The target is lysozyme M1 from Rhodobacterales.

Target sequence: MFKKFAITAVLALVAACGAPSGTSVGPMIIGDSDPVRFSGKQPTSFAVRGMDAARFQTSVDWARAKAVGIEFVFLKATEGGDLKDIKFRDHWRGAGRAGVARGAYHFYYFCTDPATQARFFIQNVPRTKGSLPPVLDMEWNPFSPTCKRRPDGATVRAEMKVWMDIVEAHYGQRPIIYTTPRFYKENGLSAIKREEFWLRTTAKTPREAFPGQPWRFWQYTATGTLPGTPGAVDINAFNGSADDWAAWRARRSVQ

Starting minibinder sequence: MAEAFAARAERLWREYKSGKLSAAELRKALAPYFDFYHDLPPEAQHLLKHVYERLDEEEFYAR

This is the structural model for those sequences.
Amino acid sequence: MFKKFAITAVLALVAACGAPSGTSVGPMIIGDSDPVRFSGKQPTSFAVRGMDAARFQTSVDWARAKAVGIEFVFLKATEGGDLKDIKFRDHWRGAGRAGVARGAYHFYYFCTDPATQARFFIQNVPRTKGSLPPVLDMEWNPFSPTCKRRPDGATVRAEMKVWMDIVEAHYGQRPIIYTTPRFYKENGLSAIKREEFWLRTTAKTPREAFPGQPWRFWQYTATGTLPGTPGAVDINAFNGSADDWAAWRARRSVQ
Amino acid sequence: MAEAFAARAERLWREYKSGKLSAAELRKALAPYFDFYHDLPPEAQHLLKHVYERLDEEEFYAR
């Protein structure tokens, strides 16, 4: 049920309140306005952390992000067969200028065939030497006005393989799979072997939320803070030491 | 004085975390905003997506 009248009123109210125009950059740390205490090793103790961003981050102070320890970023490029993220180009260039390792991700849409989506991603993400592997973002989208299809797990995994094979052929690097606990379990993603995973769990550790699943990246917060960047940021930990990161980058960077 | 949408959502989130609101009460209070998600400012979309995913994760593993 659509209430376009109410939608307009809500947007006007938010716009009228506006954000403060302060110039404070905030503390020179990777922060969190709503931190979670995890069991065992905290995500903040990993040697290498990075961010991910999309249209939600209207501006980023990339120089300060790098200075406080952001070593990598995954940037939303595309969704489905026809939606480009309006901030992708600006974020891509900003990360590159600041020496933040950059990769692009695709938000999968279950109402367009995987090959069309792979071609659309390729059309919008340049093959850039030194960039991180492409990412396939696999999660349910309860906010979609146009797609209510939720195929079974075997179909999901087959569609993932098609997208990943086409994108790998173009960039020379096997894509990373980003996913959530519900999507992972419901679609049997534990059956996928020899792929690298970027796991979202902001309430529990990867061991707790994805038992037995090896992971490369952990998205541990959506309430992160960075100096000079307004609003909330997603923060990720790389599973390894600084030396492990250097070795992984040597293997997995786009040529 | 009108409360900014993002500030209202943040307040409701804090009330949920403090135990003043149940998950069901929070979902009911936020339902109008989820219905019009794509028309919200980008910062509000980010917050509501986070709240949705966090509630979903907590409820998924509560069993």
């Amino acid at each position: 049920m659509f209430k376009k009248f109410a939608i307009t009123a809500v947007l006007a109210l938010v716009a009228a309140c506006g954000a403060p125009s302060g110039t404070s950059v905030g503390p020179m740390i990777i922060g969190d306005s709503d931190p979670v205490r995890f069991s065992g090793k905290q995500p903040t103790s990993f040697a290498v952390r990075g961010m991910d961003a999309a249209r939600f981050q209207t501006s980023v102070d990339w120089a300060r992000a790098k200075a406080v320890g952001i070593e990598f970023v995954f940037l939303k490029a595309t969704e489905g067969g026809d939606l480009k993220d309006i901030k992708f180009r600006d974020h891509w260039r900003g990360a590159g200028r600041a020496g933040v390792a950059r990769g692009a991700y695709h938000f999968y849409y279950f109402c367009t065939d995987p090959a069309t989506q792979a071609r659309f991603f390729i059309q919008n993400v340049p093959r850039t030497k030194g960039s991180l592997p492409p990412v396939l973002d696999m999660e349910w989208n309860p906010f979609s006005p146009t797609c209510k299809r939720r195929p079974d797990g075997a179909t999901v995994r087959a569609e993932m393989k098609v997208w990943m094979d086409i994108v790998e052929a173009h960039y020379g690097q096997r894509p990373i799979i980003y996913t959530t606990p519900r999507f992972y379990k419901e679609n049997g993603l534990s059956a996928i072997k020899r792929e690298e995973f970027w796991l979202r769990t902001t309430a529990k550790t990867p061991r707790e939320a994805f038992p037995g699943q090896p992971w490369r990246f952990w998205q541990y917060t959506a309430t992160g803070t960075l100096p000079g960047t307004p609003g909330a940021v997603d923060i990720n930990a790389f599973n390894g030491s600084a030396d492990d990161w250097a070795a992984w980058r040597a293997r997995r960077s786009v040529q | 004085m009108a409360e900014a949408f993002a500030a209202r959502a943040e307040r409701l989130w804090r009330e949920y975390k403090s135990g003043k609101l149940s998950a069901a009460e929070l979902r009911k209070a936020l339902a109008p905003y989820f219905d019009f998600y794509h028309d919200l400012p980008p910062e509000a979309q980010h917050l509501l997506k986070h709240v949705y995913e966090r509630l979903d994760e907590e409820e998924f593993y509560a069993r």

All structures and binding effects described here are predicted by models, and none is an experimental finding.

We begin with four substitutions in the binder's third helix: P42W, Y52F, E53Y and E58M. P42 rests on the target's F56 and T58, and Y52 on its P142 and F143. E53 lies along target R200, close to the like charge of E139, while E58 only grazes A203.

Together they are expected to hurt binding, so the starting design remains the current lead. Y53 hydrogen-bonds to the target's E139 and W140 backbone, F52 keeps the old contacts, and W42 leaves T58 for R55 and I86. The binder also shifts, which suggests that the bulkier side chains do not fit the original arrangement.

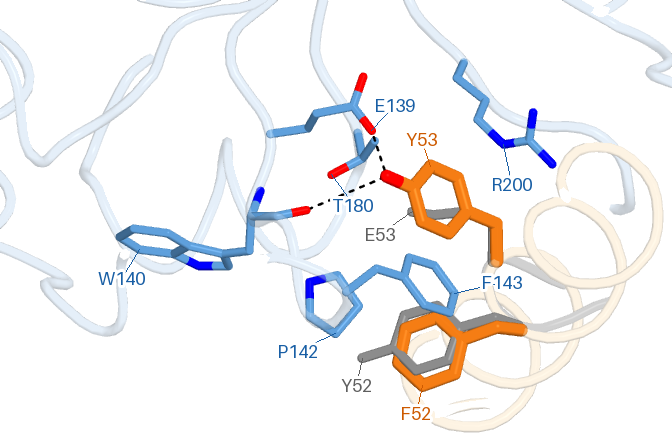
E53Y and Y52F near target E139, W140, P142, F143 and R200, with old side chains gray, new ones orange and target residues blue. Throughout, dashed lines are the polar contacts of just the one model drawn; only those that persist from model to model count as bonds in the text.

The next design pairs F34Y with R63E. F34, in the second helix, leans against the target's F143, and R63, at the binder's C-terminus, has no lasting partner.

This pair is predicted to be beneficial and becomes the current lead. Y34 stays against F143, while E63 forms a salt bridge with target R182. Replacing a positive charge with a negative one beside an arginine is a plausible reason, although the tyrosine may contribute too.

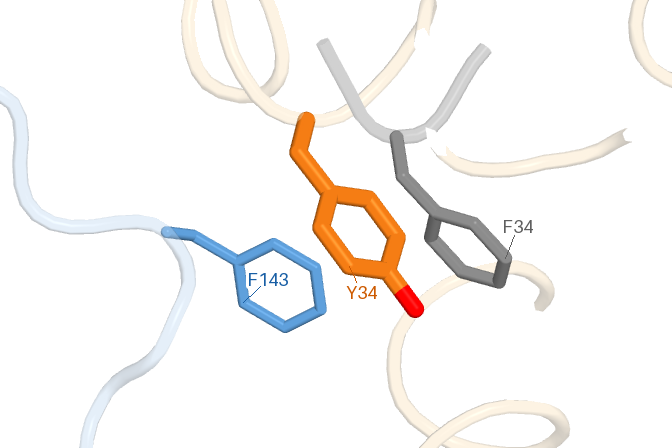
F34Y beside target F143.

Now take A4G, H38F, F60V and Y61A. A4 is away from the interface. H38, in a loop, hydrogen-bonds to the target's F143 backbone and touches P145. In the third helix, F60 covers target P181, R182 and K185, and Y61 lies over A203, K204 and A209, with hydrogen bonds to T201 and the K204 backbone.

The set is expected to help, and all four are carried forward. F38 lies against F143 and P145, a nonpolar surface suited to its ring. V60 retains P181 and R182, and A61 only K204. Meanwhile the binder's E59 pairs with target R182, and E63 adds K185. Smaller side chains may let these acids approach, but no substitution can be credited alone.

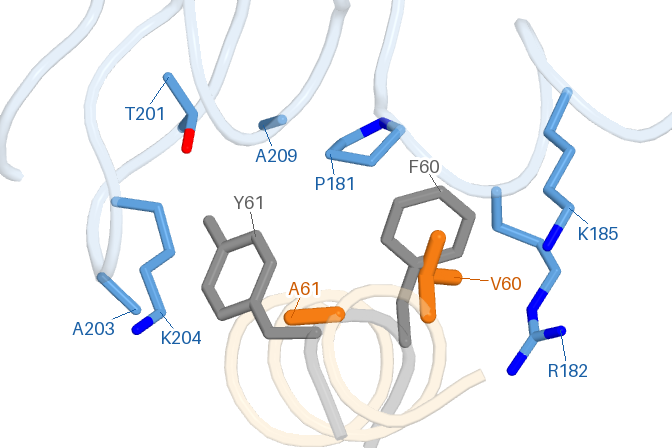
F60V and Y61A near target P181, R182, K185, T201, A203, K204 and A209.

A6L and L47Y alter the first and third helices, at positions where neither old residue holds a steady contact with the target.

The prediction is that they help, making this design the current lead. L6 still has no partner, and Y47 merely brushes target T223. The binder's E57 gains contacts with T201 and A203 but loses a salt bridge to R200. The contacts do not readily explain the gain.

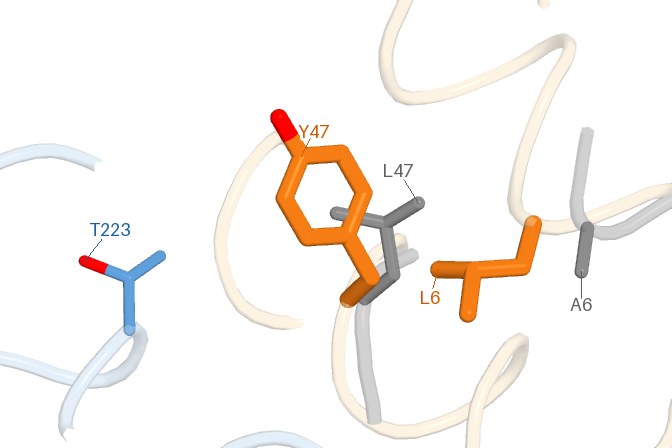
L47Y and A6L, with target T223.

Staying in the first helix, we try W13F and R14Q. W13 donates a hydrogen bond to the target's D34, and R14 has no regular contact.

The effect is predicted to be neutral, and the lead stands. F13 cannot donate that bond, but Q14 makes one to D34, so one may be standing in for the other.

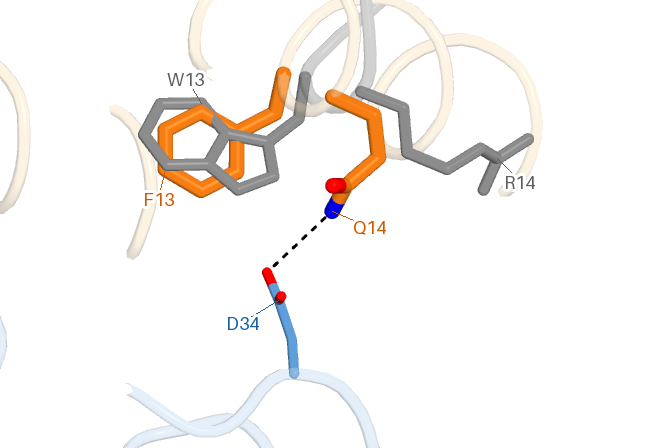
W13F and R14Q beside target D34.

Consider Y37A with H46Y. The loop residue Y37 touches target F143. H46, in the third helix, nestles among the target's F56, A222, A232 and V233 and hydrogen-bonds to D234.

This design is predicted to be deleterious and is set aside. Y46 keeps those neighbours and adds backbone hydrogen bonds to A222 and D234. However, the binder moves, and A37, F38 and K49 all lose hold of target F143. Removing a ring there, or wedging a larger one in at position 46, probably costs more than the new bonds return.

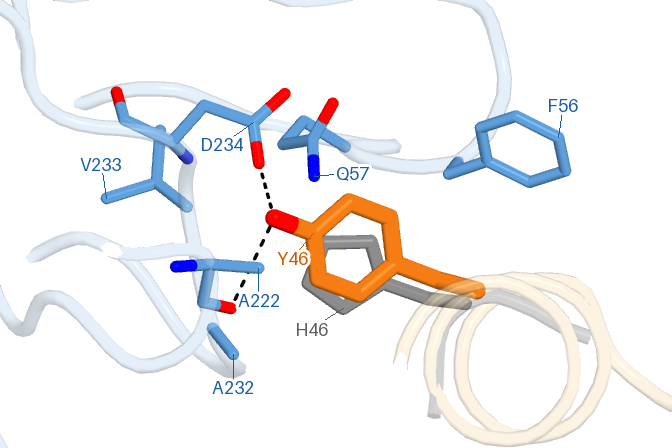
H46Y among target F56, A222, A232, V233 and D234, with the old binder laid onto the new pose.

Next come P42L and E53D. Again, P42 sits on target F56 and T58, and E53 lies by R200 and E139.

Binding is expected to be about unchanged, so neither is kept. L42 touches F56 and R55. D53 makes a salt bridge to R200 but remains near E139, where repulsion may offset the attraction.

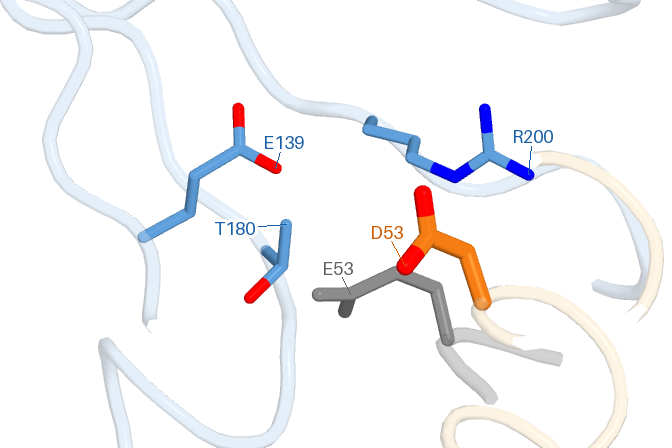
E53D near target E139 and R200.

W13F returns, this time with Y52N. The tryptophan bonds to target D34, and the tyrosine covers P142 and F143.

The pair is predicted to be neutral, leaving the lead in place. F13 only skims D34, and N52 keeps F143 but gives up P142. With no Q14 to compensate, the tryptophan's hydrogen bond looks dispensable, as does the ring at position 52.

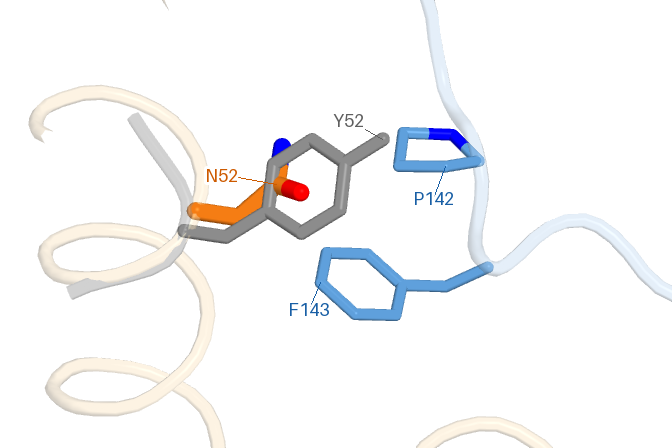
Y52N beside target P142 and F143.

Another design combines R14Q and E43A. R14 lacks a steady partner, and E43, early in the third helix, is at the fringe of target F56.

These are expected neither to help nor to hurt, and are not retained. Q14 just reaches target D34, and A43 remains marginal to F56. Both positions seem too peripheral to matter much.

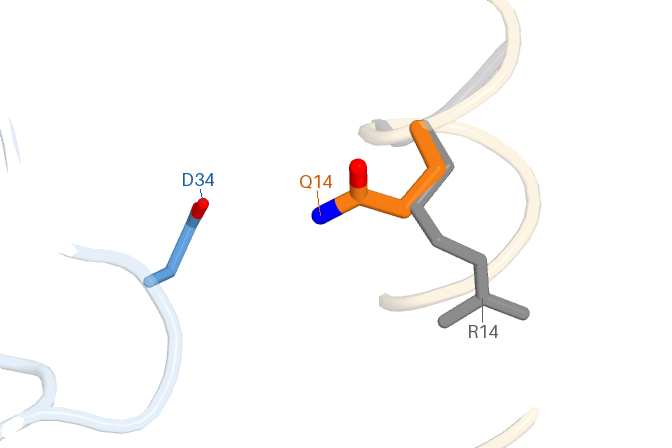
R14Q near target D34.

With E43D and Y52V, we change the residue skirting target F56 and the ring spanning P142 and F143.

Again the predicted effect is neutral, and we keep the lead. D43 stays peripheral, and V52 touches only F143. The binder's Y34 now reaches P142 and its L48 reaches F143, so neighbours may fill in for the missing ring.

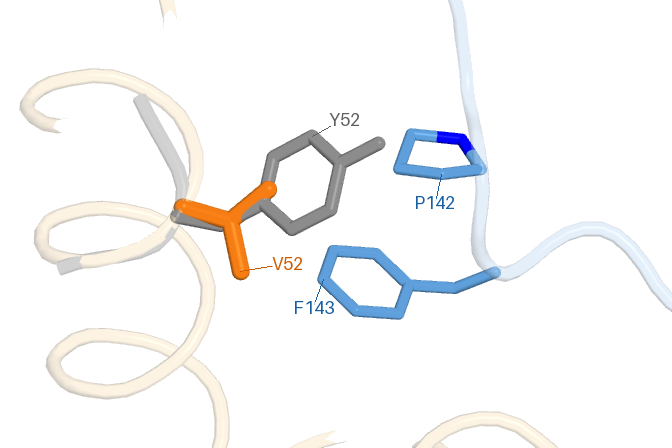
Y52V beside target P142 and F143.

Now we combine Y34I, Q45L, H50Q and Y52F. Y34 and Y52 both meet target F143, with Y52 also on P142. In the third helix, Q45 hydrogen-bonds to target R55 and rests on F56, while H50 hydrogen-bonds to R200 and touches A222.

This combination is expected to hurt badly and is dropped. Q50 preserves the histidine's contacts, and I34 and F52 still touch F143, but L45 cannot bond to R55. The binder's F38 also loses F143, and H46 loses A222 and V233. Since position 52 tolerates larger changes, the other substitutions are likelier causes, perhaps by loosening both patches at once.

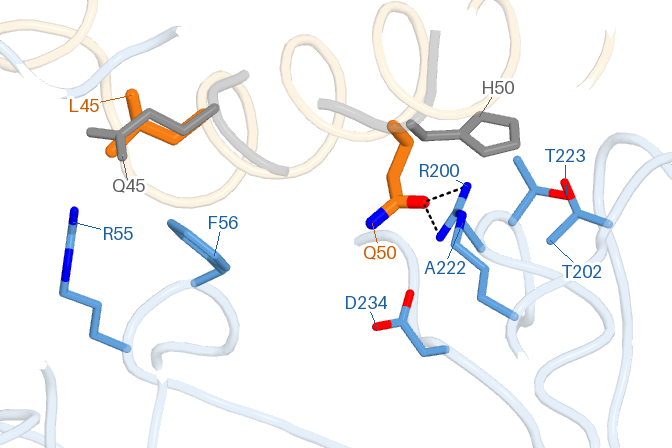
H50Q and Q45L near target R55, F56, R200 and A222.

The following design carries F38L and E57K. F38 lies against target F143 and P145. E57, in the third helix, fits against P181, T201 and A203, hydrogen-bonding to T201 and the T202 backbone.

The result is predicted to be strongly deleterious, and the lead is unchanged. The model cannot place this binder reliably, so there are no new contacts to read. Lysine cannot accept hydrogen bonds as glutamate does, and it brings a positive charge near target R200 and K204. That makes E57K the natural suspect, though losing the ring at 38 may also matter.

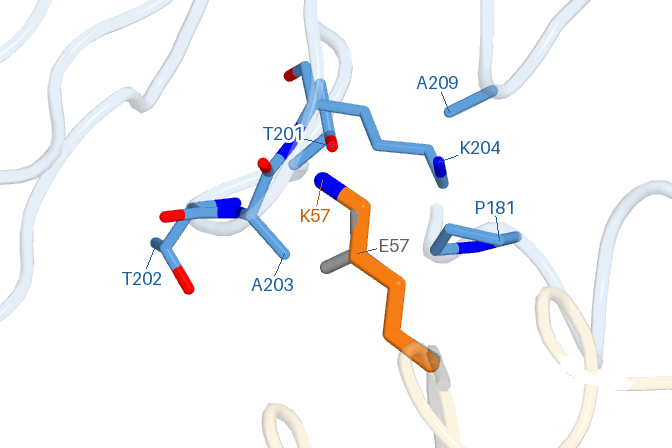
E57K near target P181, T201, T202, A203 and K204, with the variant laid onto the earlier design's pose.

Here W13F is joined by Y37F. W13 bonds to target D34, and Y37 leans on F143.

No real change in binding is predicted, and neither is adopted. F13 again loses the bond, while F37 holds on to F143. The hydroxyl at position 37 therefore appears unnecessary.

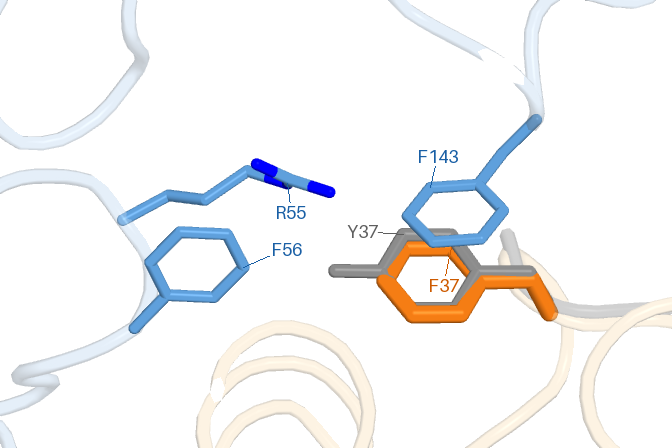
Y37F near target R55, F56 and F143.

We then put E43A together with Y52N, replacing the glutamate at the edge of target F56 and the tyrosine over P142 and F143.

This too is predicted to be neutral, so the lead stays. A43 remains marginal and N52 keeps F143. As with valine at 52, the binder's Y34 and L48 pick up P142 and F143 respectively, which may compensate.

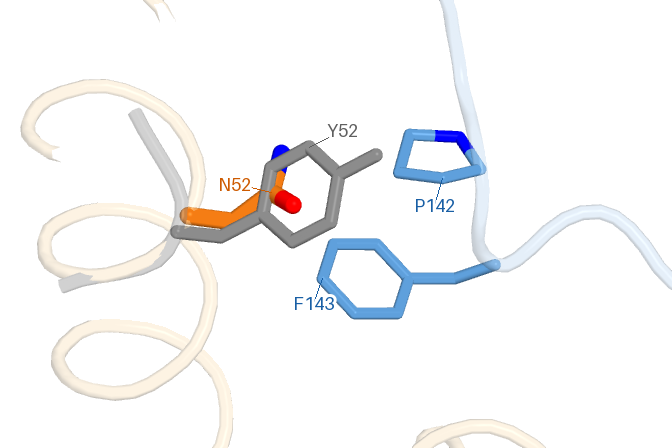
Y52N with target P142 and F143.

Next is W13F with F38Y, altering the hydrogen-bond donor to target D34 and the ring on F143 and P145.

Binding is expected to hold steady, and the design is not carried forward. F13 has little contact with D34. Y38 keeps both partners and adds a hydrogen bond to target N141. The hydroxyl evidently fits, but such a bond may gain little over bonding to water.

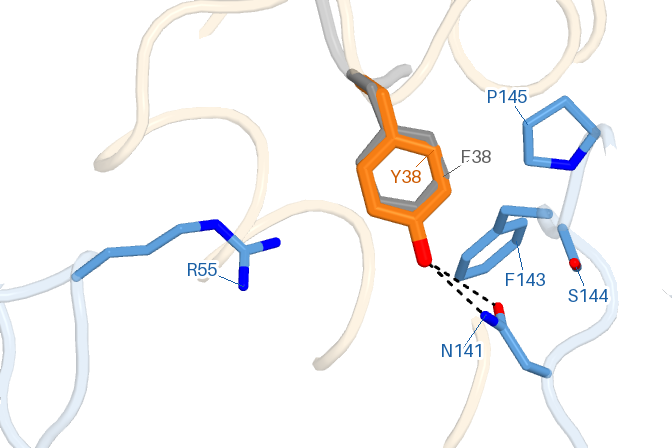
F38Y near target N141, F143 and P145.

Four charged residues change in K17M, E43I, R54I and E59D. K17, in the first helix, forms a salt bridge with target D34, and E59 forms one with R182. R54 lies against A203, and E43 grazes F56.

These substitutions are expected to hurt and are discarded. M17 loses its partner, the shorter D59 scarcely reaches R182, I54 leaves A203 for a faint contact with T202, and I43 stays peripheral. The lost salt bridges are a likely cause, though the binder's E57 and A61 also lose contact with target A203 and K204.

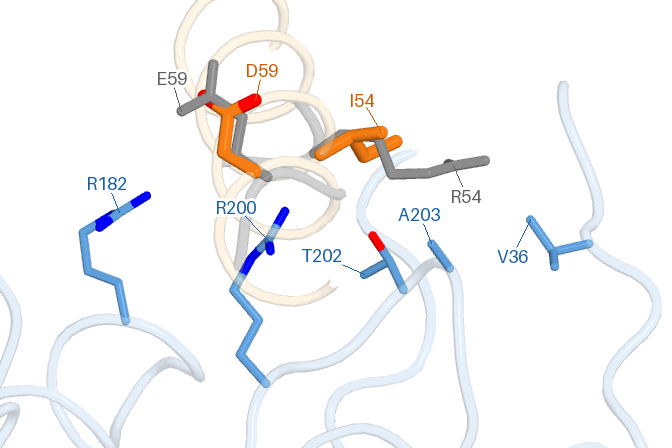
R54I and E59D near target R182, T202 and A203.

Now consider E15Q, H46K, Y52Q and E53N. E15 is off the interface. H46 sits among target F56, A222, A232 and V233, bonded to D234. Y52 covers P142 and F143, and E53 lies by R200 and E139.

The predicted effect is deleterious, and the lead is retained. K46 forms a salt bridge with D234 and bonds to the A222 backbone, but fits less fully against A222 and V233. Q52 keeps F143, and N53 bonds to R200. The binder's D56 loses its salt bridge to R182, and E57 its bond to T201. Both designs that replace H46 fare worse, hinting that histidine suits this site, but neither isolates it.

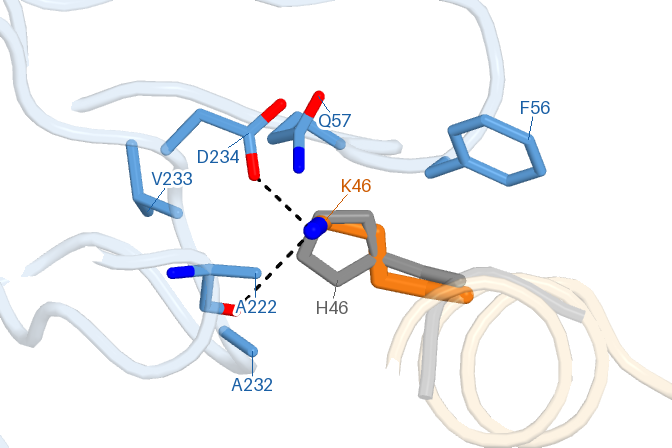
H46K among target F56, A222, A232, V233 and D234.

The best design overall is thus the lead reached with A6L and L47Y, which also carries A4G, F34Y, H38F, F60V, Y61A and R63E. It is predicted to bind far better than the start, with a confidently modelled interface.

Final sequence: MAEGFLARAERLWREYKSGKLSAAELRKALAPYYDFYFDLPPEAQHYLKHVYERLDEEEVAAE

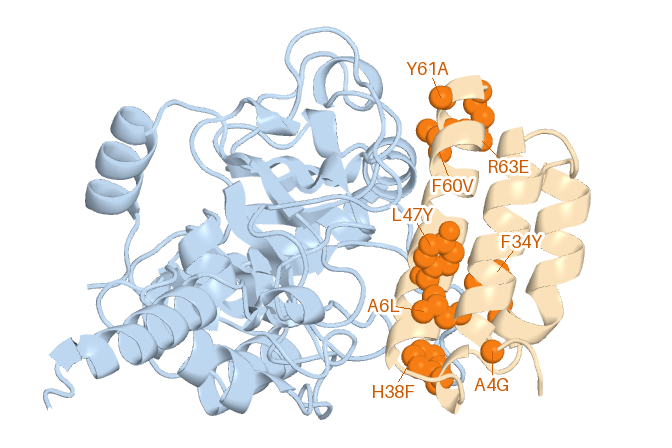
The final complex, with the target pale blue, the binder pale orange and side chains that differ from the start as orange spheres.

So what does this target want? The predictions favor aromatic rings at binder positions 34, 37 and 38 around the target's F143, with phenylalanine or tyrosine serving at 37 and 38. Along the third helix, they favor keeping Q45 bonded to target R55, a histidine at 46 by F56 and D234, and a glutamate at 57 against T201 and T202. Toward the C-terminus, they favor acids at 56, 59 and 63 facing target R182 and K185, alongside small residues at 60 and 61. K17 is worth keeping for its bridge to D34, while positions 13, 14, 43 and 52 look permissive.

These preferences are inferred from substitutions made in groups. With that caution, the predictions argue against a positive charge at 57, stripping the ring from 34 or 37, breaking the salt bridges, and adding bulk that displaces the binder, even when it brings new hydrogen bonds.